User: What surface does this nanobody cover on its target, 7,8-dihydroneopterin aldolase from Spirochaetia?

Target: MASEKHKTSAKQKPAKPGNAASSDEIFIKDILIRCIVGIHPEEREKKQDVLVSLMLEGDFREAARTDDISYAINYSTLKKKVIEFVEASAFNLVETLAEKIADLCLDEPKVRRVQVWLEKPTALRFARTVGVHITRP

Starting nanobody: QVQLQESGGGLVQSGGSLRLSCAASRNISDFYEMGWYRQAPGNQRELVASIYRDGDINYVDSVKGRFTISRDIAENTVYLQMNSLNPEDTAVYYCKGLLITPTDLYFYWGKGTQVTVSS

Folding the sequences together gives this model.
């Protein structure tokens, strides 16, 4: 609905007024982590495999223009942080875990929006996987 | 409730040094990550340096070789030694702590300390 009002300059000219100048995305797919998640008794006692995928939205034009890492999303450190957080967690709901992962991603500098996919690939018989997909904000 | 309190900011000439301190109201070894962020007027807040529980350290490229993050667990304090300061380092510097428990994720921020580097 409402767009971001101002995304800063690309190149030598001012950004166009109105919404965000760009919605560039970095994708990290299928981070494999083991954690406690779920409400069933066996899930509370034993870690299971989860897959976390992230799409991190930002504006990469300044990083690309300058070739300067200080303008970029540090997805390597974010991935490390997500792994360590998820491994230590024991939430009941995949929805809650995904929400907290999104909170962590949005805390990372230069991330404006995140999509999180959180999957439990072995949780349901006769299904390849089951999971949630959220977008925040 | 956890509190983080920064100190050590001030006015310094270009080329000078400052040491920031962040005192915590709980054992800093409990934090998964602690770090320093800065925000200049009109800019987004940016990471400066972070230190993980295991001792790993990250710096933004613009401060590498000039700034050093460290901690003193006995004093419950995280430090940022800032050398070779230039006017572009002028900002409010914030201490941040990330506490992870099995049931929740907590972000703690200090109130900030001003660093002004004059030419």
């Amino acid at each position: 609905m409402a767009s971001e009002k101002h995304k800063t300059s690309a190149k030598q000219k001012p950004a166009k007024p109105g919404n965000a100048a760009s919605s560039d995305e970095i994708f990290i797919k299928d981070i494999l982590i083991r954690c406690i998640v779920g409400i069933h008794p066996e899930e509370r006692e034993k870690k299971q495999d989860v897959l976390v995928s992230l799409m991190l939205e930002g504006d990469f034009r300044e990083a690309a223009r300058t070739d300067d890492i200080s303008y970029a999303i540090n997805y390597s450190t974010l991935k490390k942080k997500v792994i360590e957080f998820v491994e230590a967690s024991a939430f009941n709901l995949v929805e809650t875990l995904a929400e907290k992962i999104a909170d962590l991603c949005l805390d990372e500098p230069k991330v404006r929006r995140v999509q999180v996919w959180l999957e439990k690939p072995t949780a349901l018989r006769f299904a390849r996987t089951v999971g949630v997909h959220i977008t925040r904000p | 409730q956890v509190q983080l309190q920064e100190s050590g900011g001030g006015l310094v000439q270009s080329g000078g040094s400052l040491r920031l301190s962040c005192a915590a109201s709980r054992n800093i070894s409990d934090f998964y990550e602690m770090g320093w962020y800065r925000q200049a007027p009109g800019n987004q807040r940016e990471l400066v340096a972070s230190i993980y529980r295991d001792g790993d350290i990250n710096y933004v490229d613009s401060v590498k070789g000039r700034f050093t993050i460290s901690r003193d667990i006995a004093e419950n304090t995280v430090y940022l030694q800032m050398n070779s300061l230039n006017p572009e380092d002028t900002a409010v510097y914030y201490c941040k702590g990330l506490l992870i428990t099995p049931t929740d994720l907590y972000f703690y921020w200090g109130k900030g300390t001003q660093v002004t580097v004059s030419s």

Model: It covers a mostly helical patch where the target's hydrophobic Phe85 and Leu104 lie among charged residues, including Lys80, Lys81, Lys100 and Asp107, beside a loop carrying Ala90 and Phe91. All structures and binding effects here are computed predictions, not measurements. Numbering runs sequentially along each chain, without an antibody scheme.

User: The starting nanobody is the reference. Its CDR3 Pro102 shares a backbone hydrogen bond with target Ala90. Does p.Pro102Arg weaken or strengthen the association?

Model: It is predicted to do neither, so the reference stays. Arginine only grazes target residues Ala88 through Phe91, which suggests that proline is not essential here.

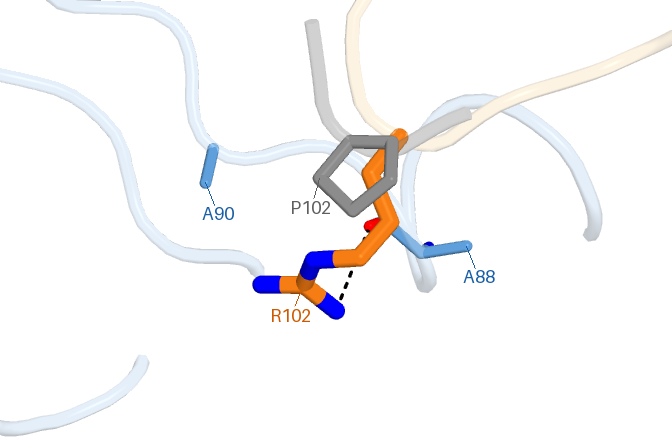
Binder p.Pro102Arg is shown by target Ala88 and Ala90, with the old side chain gray, the new one orange and target residues blue. Dashes in these pictures mark polar contacts in a single prediction; some don't hold up in repeat predictions, and the text doesn't count them.

User: Binder Leu105, in CDR3, rests against target Phe85, Lys100 and Leu104. Would p.Leu105Glu raise or lower binding?

Model: Lower it sharply, by the prediction. No reliable pose emerges, plausibly because burying a carboxylate in a hydrophobic patch is costly.

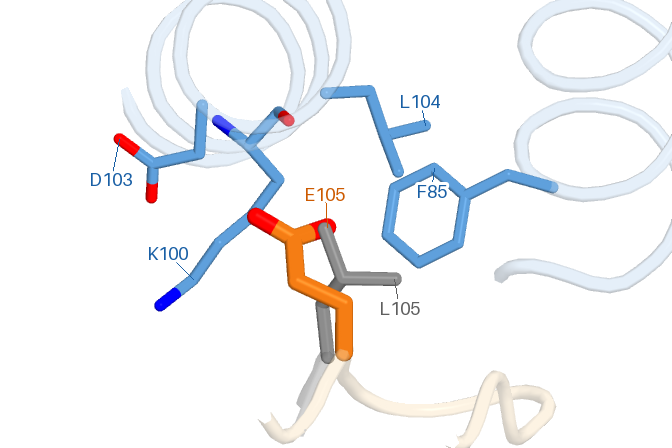
Binder p.Leu105Glu is shown with target Phe85, Lys100, Asp103 and Leu104.

User: The binder's CDR3 Phe107 lies against target Asp103, Leu104 and Asp107. Does p.Phe107Val leave binding intact?

Model: No, it impairs predicted binding, and the binder's placement becomes uncertain. Valine is probably too short to cover the surface that the ring spans.

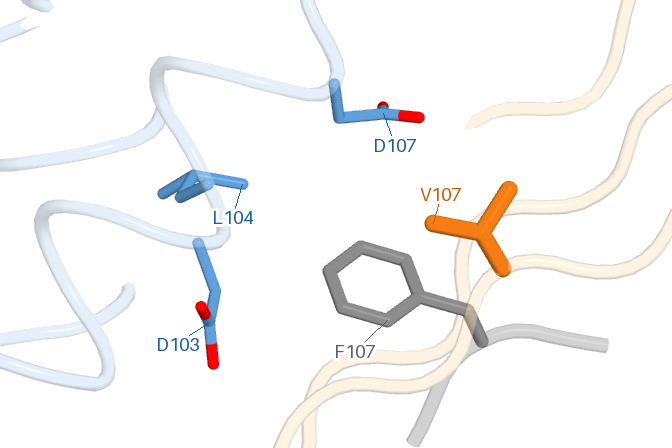
Binder p.Phe107Val is shown with target Asp103, Leu104 and Asp107.

User: True or false: p.Leu105Ala, at the contact with target Phe85, Lys100 and Leu104, would cost some binding.

Model: True, the computed loss is large, with no dependable pose. Alanine is nonpolar but small, so this position seems to need bulk too.

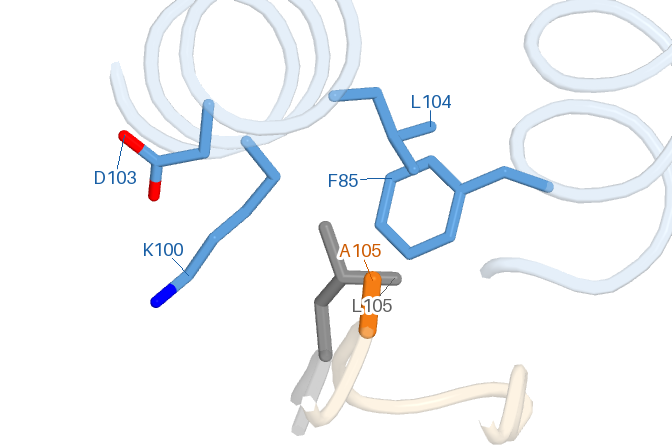
Binder p.Leu105Ala appears beside target Phe85, Lys100, Asp103 and Leu104.

User: Binder Ile100, in CDR3, touches target Phe85. Is p.Ile100Val a gain, a loss or neutral?

Model: Neutral in the prediction, so the reference is unchanged. Valine still meets target Phe85, while the binder shifts and its Tyr52 reaches target Lys81. That new contact may offset the smaller side chain.

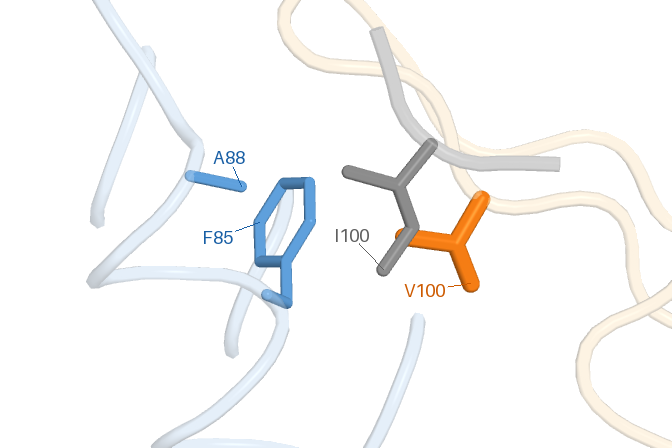
Binder p.Ile100Val is shown with target Phe85 and Ala88.

User: Good or bad for binding: p.Pro102Phe, where the binder's backbone bonds to target Ala90?

Model: Very bad, as modelled, and the candidate has no trustworthy pose. Since arginine is tolerated, losing proline cannot be the whole reason. A rigid ring may fit less easily than a flexible chain, but the contacts do not settle it.

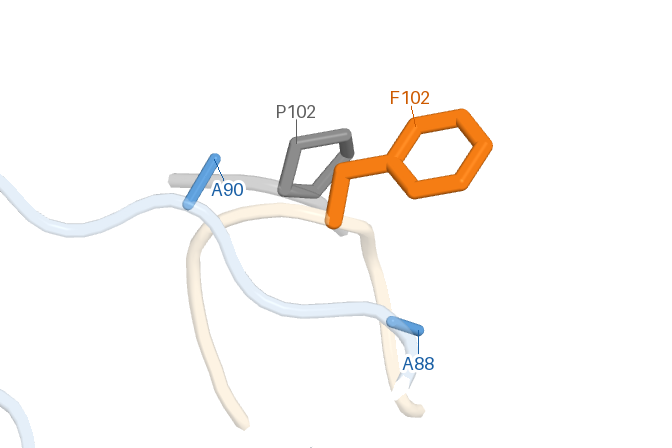
Binder p.Pro102Phe is shown with target Ala88 and Ala90.

User: Does p.Phe107Lys, replacing the ring against target Asp103, Leu104 and Asp107, weaken or strengthen the association?

Model: It greatly weakens the predicted association, leaving the pose unresolved. Lysine could in principle pair with those aspartates, but charge apparently cannot replace the ring's broad packing.

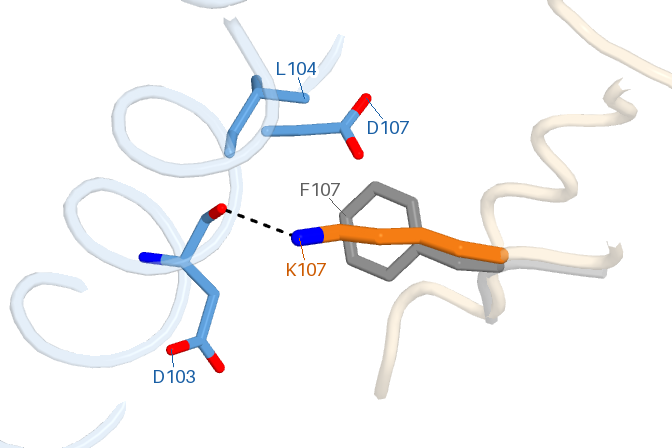
Binder p.Phe107Lys is shown with target Asp103, Leu104 and Asp107.

User: The binder's CDR3 Asp104 leans on target Lys100 and forms a salt bridge with it. Would p.Asp104Ile raise or lower binding?

Model: It is expected to lower it substantially. No clear pose results, and isoleucine has no charge to offer, so the missing salt bridge is a likely cause.

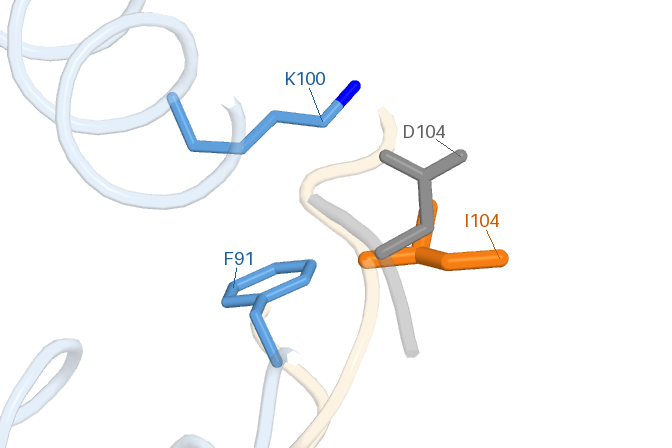
Binder p.Asp104Ile is shown with target Phe91 and Lys100.

User: Binder Thr103, also in CDR3, just brushes target Phe91. Does p.Thr103Tyr leave binding intact?

Model: Yes, and it improves predicted binding, so this candidate becomes the reference. Tyrosine only skims target Ala90 and Phe91, and the binder repositions. The new seating may help, since such light contacts hardly explain the gain.

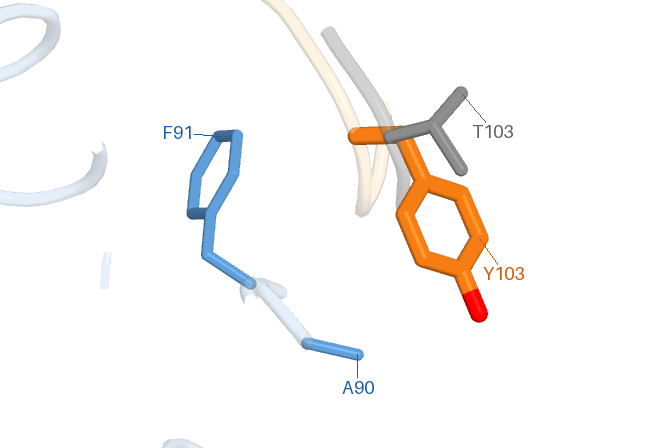
Binder p.Thr103Tyr is shown with target Ala90 and Phe91.

User: In this reference, CDR1 Glu33 forms a salt bridge with target Lys81 but sits near the like charge of target Asp107. True or false: p.Glu33Met would cost some binding.

Model: True, much of the predicted binding is lost, and the binder cannot be placed reliably. The salt bridge probably matters more than any relief from repulsion.

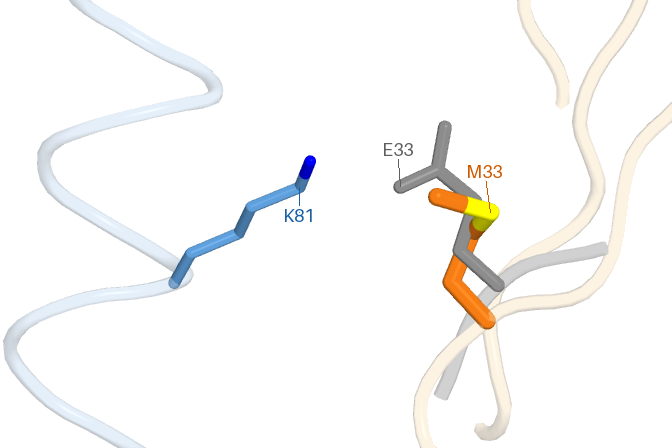
Binder p.Glu33Met is shown with target Lys81.

User: Binder Phe107 now rests on target Asp103 and Asp107. Is p.Phe107Tyr a gain, a loss or neutral?

Model: A large computed loss. Of those two target contacts, tyrosine keeps only Asp107. The pose moves, and binder Asp104 stops packing against target Lys100. The added hydroxyl may be hard to accommodate, so an aromatic ring alone seems insufficient.

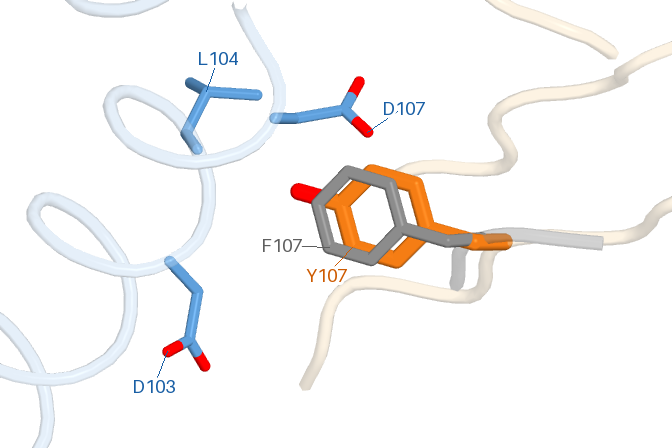
Binder p.Phe107Tyr is shown with target Asp103, Leu104 and Asp107.

User: Binder Leu105 still sits against target Phe85, Lys100 and Leu104. Good or bad for binding: p.Leu105Tyr?

Model: Bad, by a wide predicted margin, with no convincing pose. Tyrosine's long, polar-tipped ring probably fits poorly in a space that suits leucine.

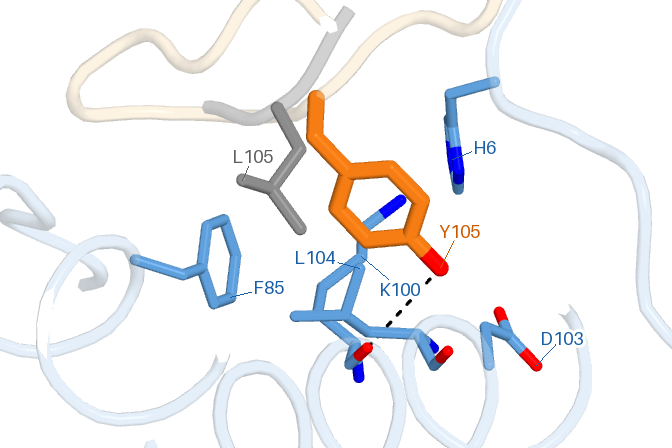
Binder p.Leu105Tyr is shown with target residues including Phe85, Lys100 and Leu104.

User: With binder Tyr103 present, does p.Leu105Ala at that same contact weaken or strengthen the association?

Model: It again weakens the modelled association severely, and the pose is uncertain. The tyrosine apparently cannot make up for the leucine's lost packing.

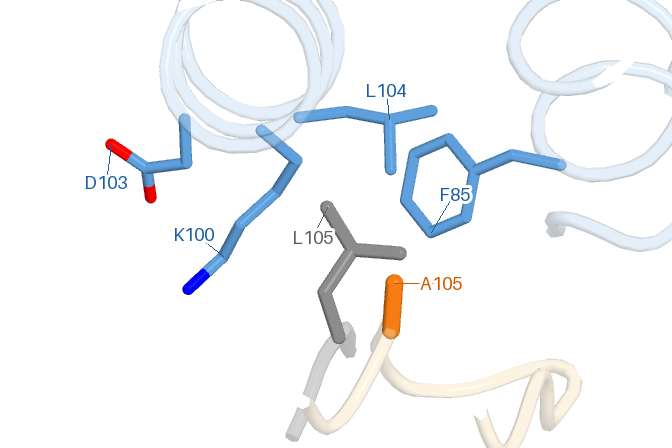
Binder p.Leu105Ala is shown with target Phe85, Lys100, Asp103 and Leu104.

User: Would p.Leu105Lys, replacing the leucine against target Phe85, Lys100 and Leu104, raise or lower binding?

Model: Lower it steeply, the prediction says, and no firm placement emerges. Despite its hydrocarbon stem, lysine would likely bring a positive charge into a nonpolar patch beside target Lys100.

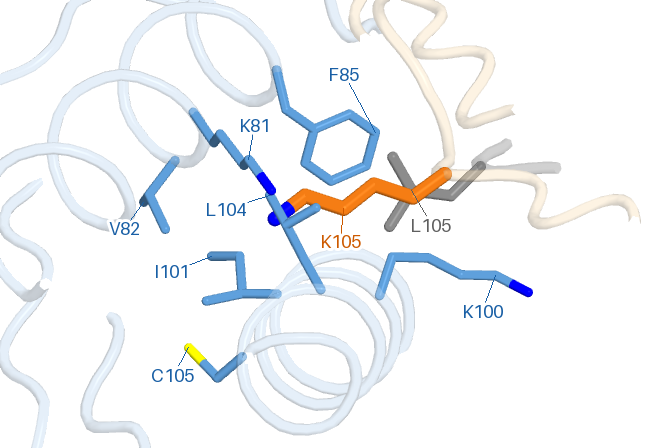
Binder p.Leu105Lys is laid onto the reference pose, with target residues including Phe85, Lys100 and Leu104.

User: Does p.Asp104Trp, replacing the binder's salt bridge partner for target Lys100, leave binding intact?

Model: No, it badly impairs computed binding and yields no credible pose. Tryptophan and isoleucine differ in shape but both remove the charge, which points to the salt bridge.

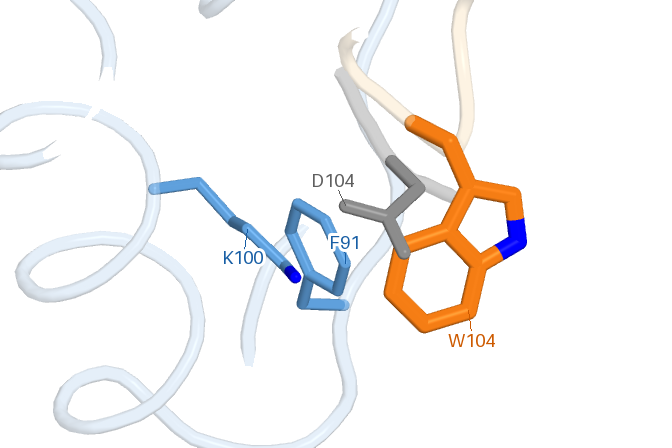
Binder p.Asp104Trp is shown with target Phe91 and Lys100.

User: Binder Ile100 contacts target Phe85. True or false: p.Ile100Phe would cost some binding.

Model: False, the predicted gain is large, and this candidate becomes the reference. Phenylalanine keeps target Phe85 and also reaches target Glu84 and Leu104, probably filling space that isoleucine and valine leave open. Binder Glu33 is no longer close to target Asp107, which may ease repulsion. The gain comes although binder Tyr52 loses packing against target Thr77, as does binder Asp104 against target Lys100, where the salt bridge remains.

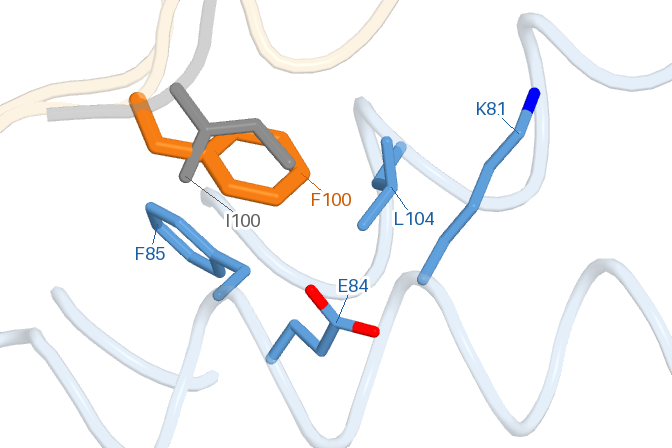
Binder p.Ile100Phe is shown with target Lys81, Glu84, Phe85 and Leu104.

User: Which design is best overall?

Model: The one carrying p.Ile100Phe/p.Thr103Tyr. It is predicted to bind far better than the start, with a confidently modelled interface in which binder Tyr103 now rests against target Ala90.

Final nanobody: QVQLQESGGGLVQSGGSLRLSCAASRNISDFYEMGWYRQAPGNQRELVASIYRDGDINYVDSVKGRFTISRDIAENTVYLQMNSLNPEDTAVYYCKGLLFTPYDLYFYWGKGTQVTVSS

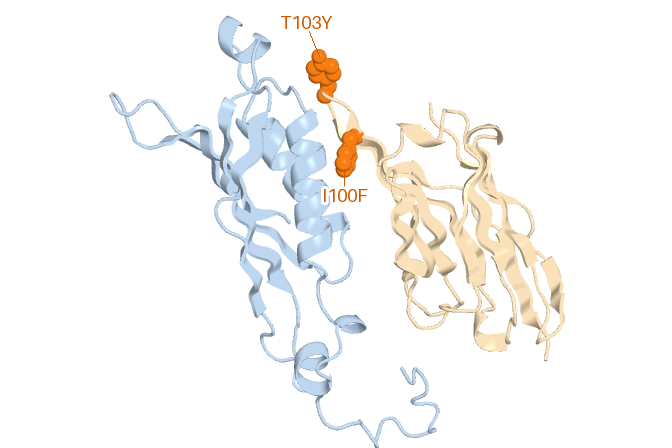
The final complex shows the target in pale blue and the binder in pale orange, with the p.Ile100Phe/p.Thr103Tyr side chains as orange spheres.

User: What does this target want from a binder?

Model: The predictions favor a closely fitted hydrophobic CDR3 bordered by salt bridges. Binder Phe100 and Leu105 cover target Phe85 and Leu104, while binder Phe107 lies over target Asp103 and Asp107. Tyrosine is favored over threonine at binder position 103.

Acidic side chains are favored at binder positions 33 and 104, facing target Lys81 and Lys100. The final model also pairs binder Asp54 and Asp56 with target Lys80, binder Arg53 with target Glu84, and binder Lys96 with target Asp107, though no mutation tests these pairs.

On the binder, the predictions argue against trading Glu33 or Asp104 for hydrophobic residues, making Leu105 small, charged or a tyrosine, placing phenylalanine at 102, or replacing Phe107 with valine, lysine or even tyrosine.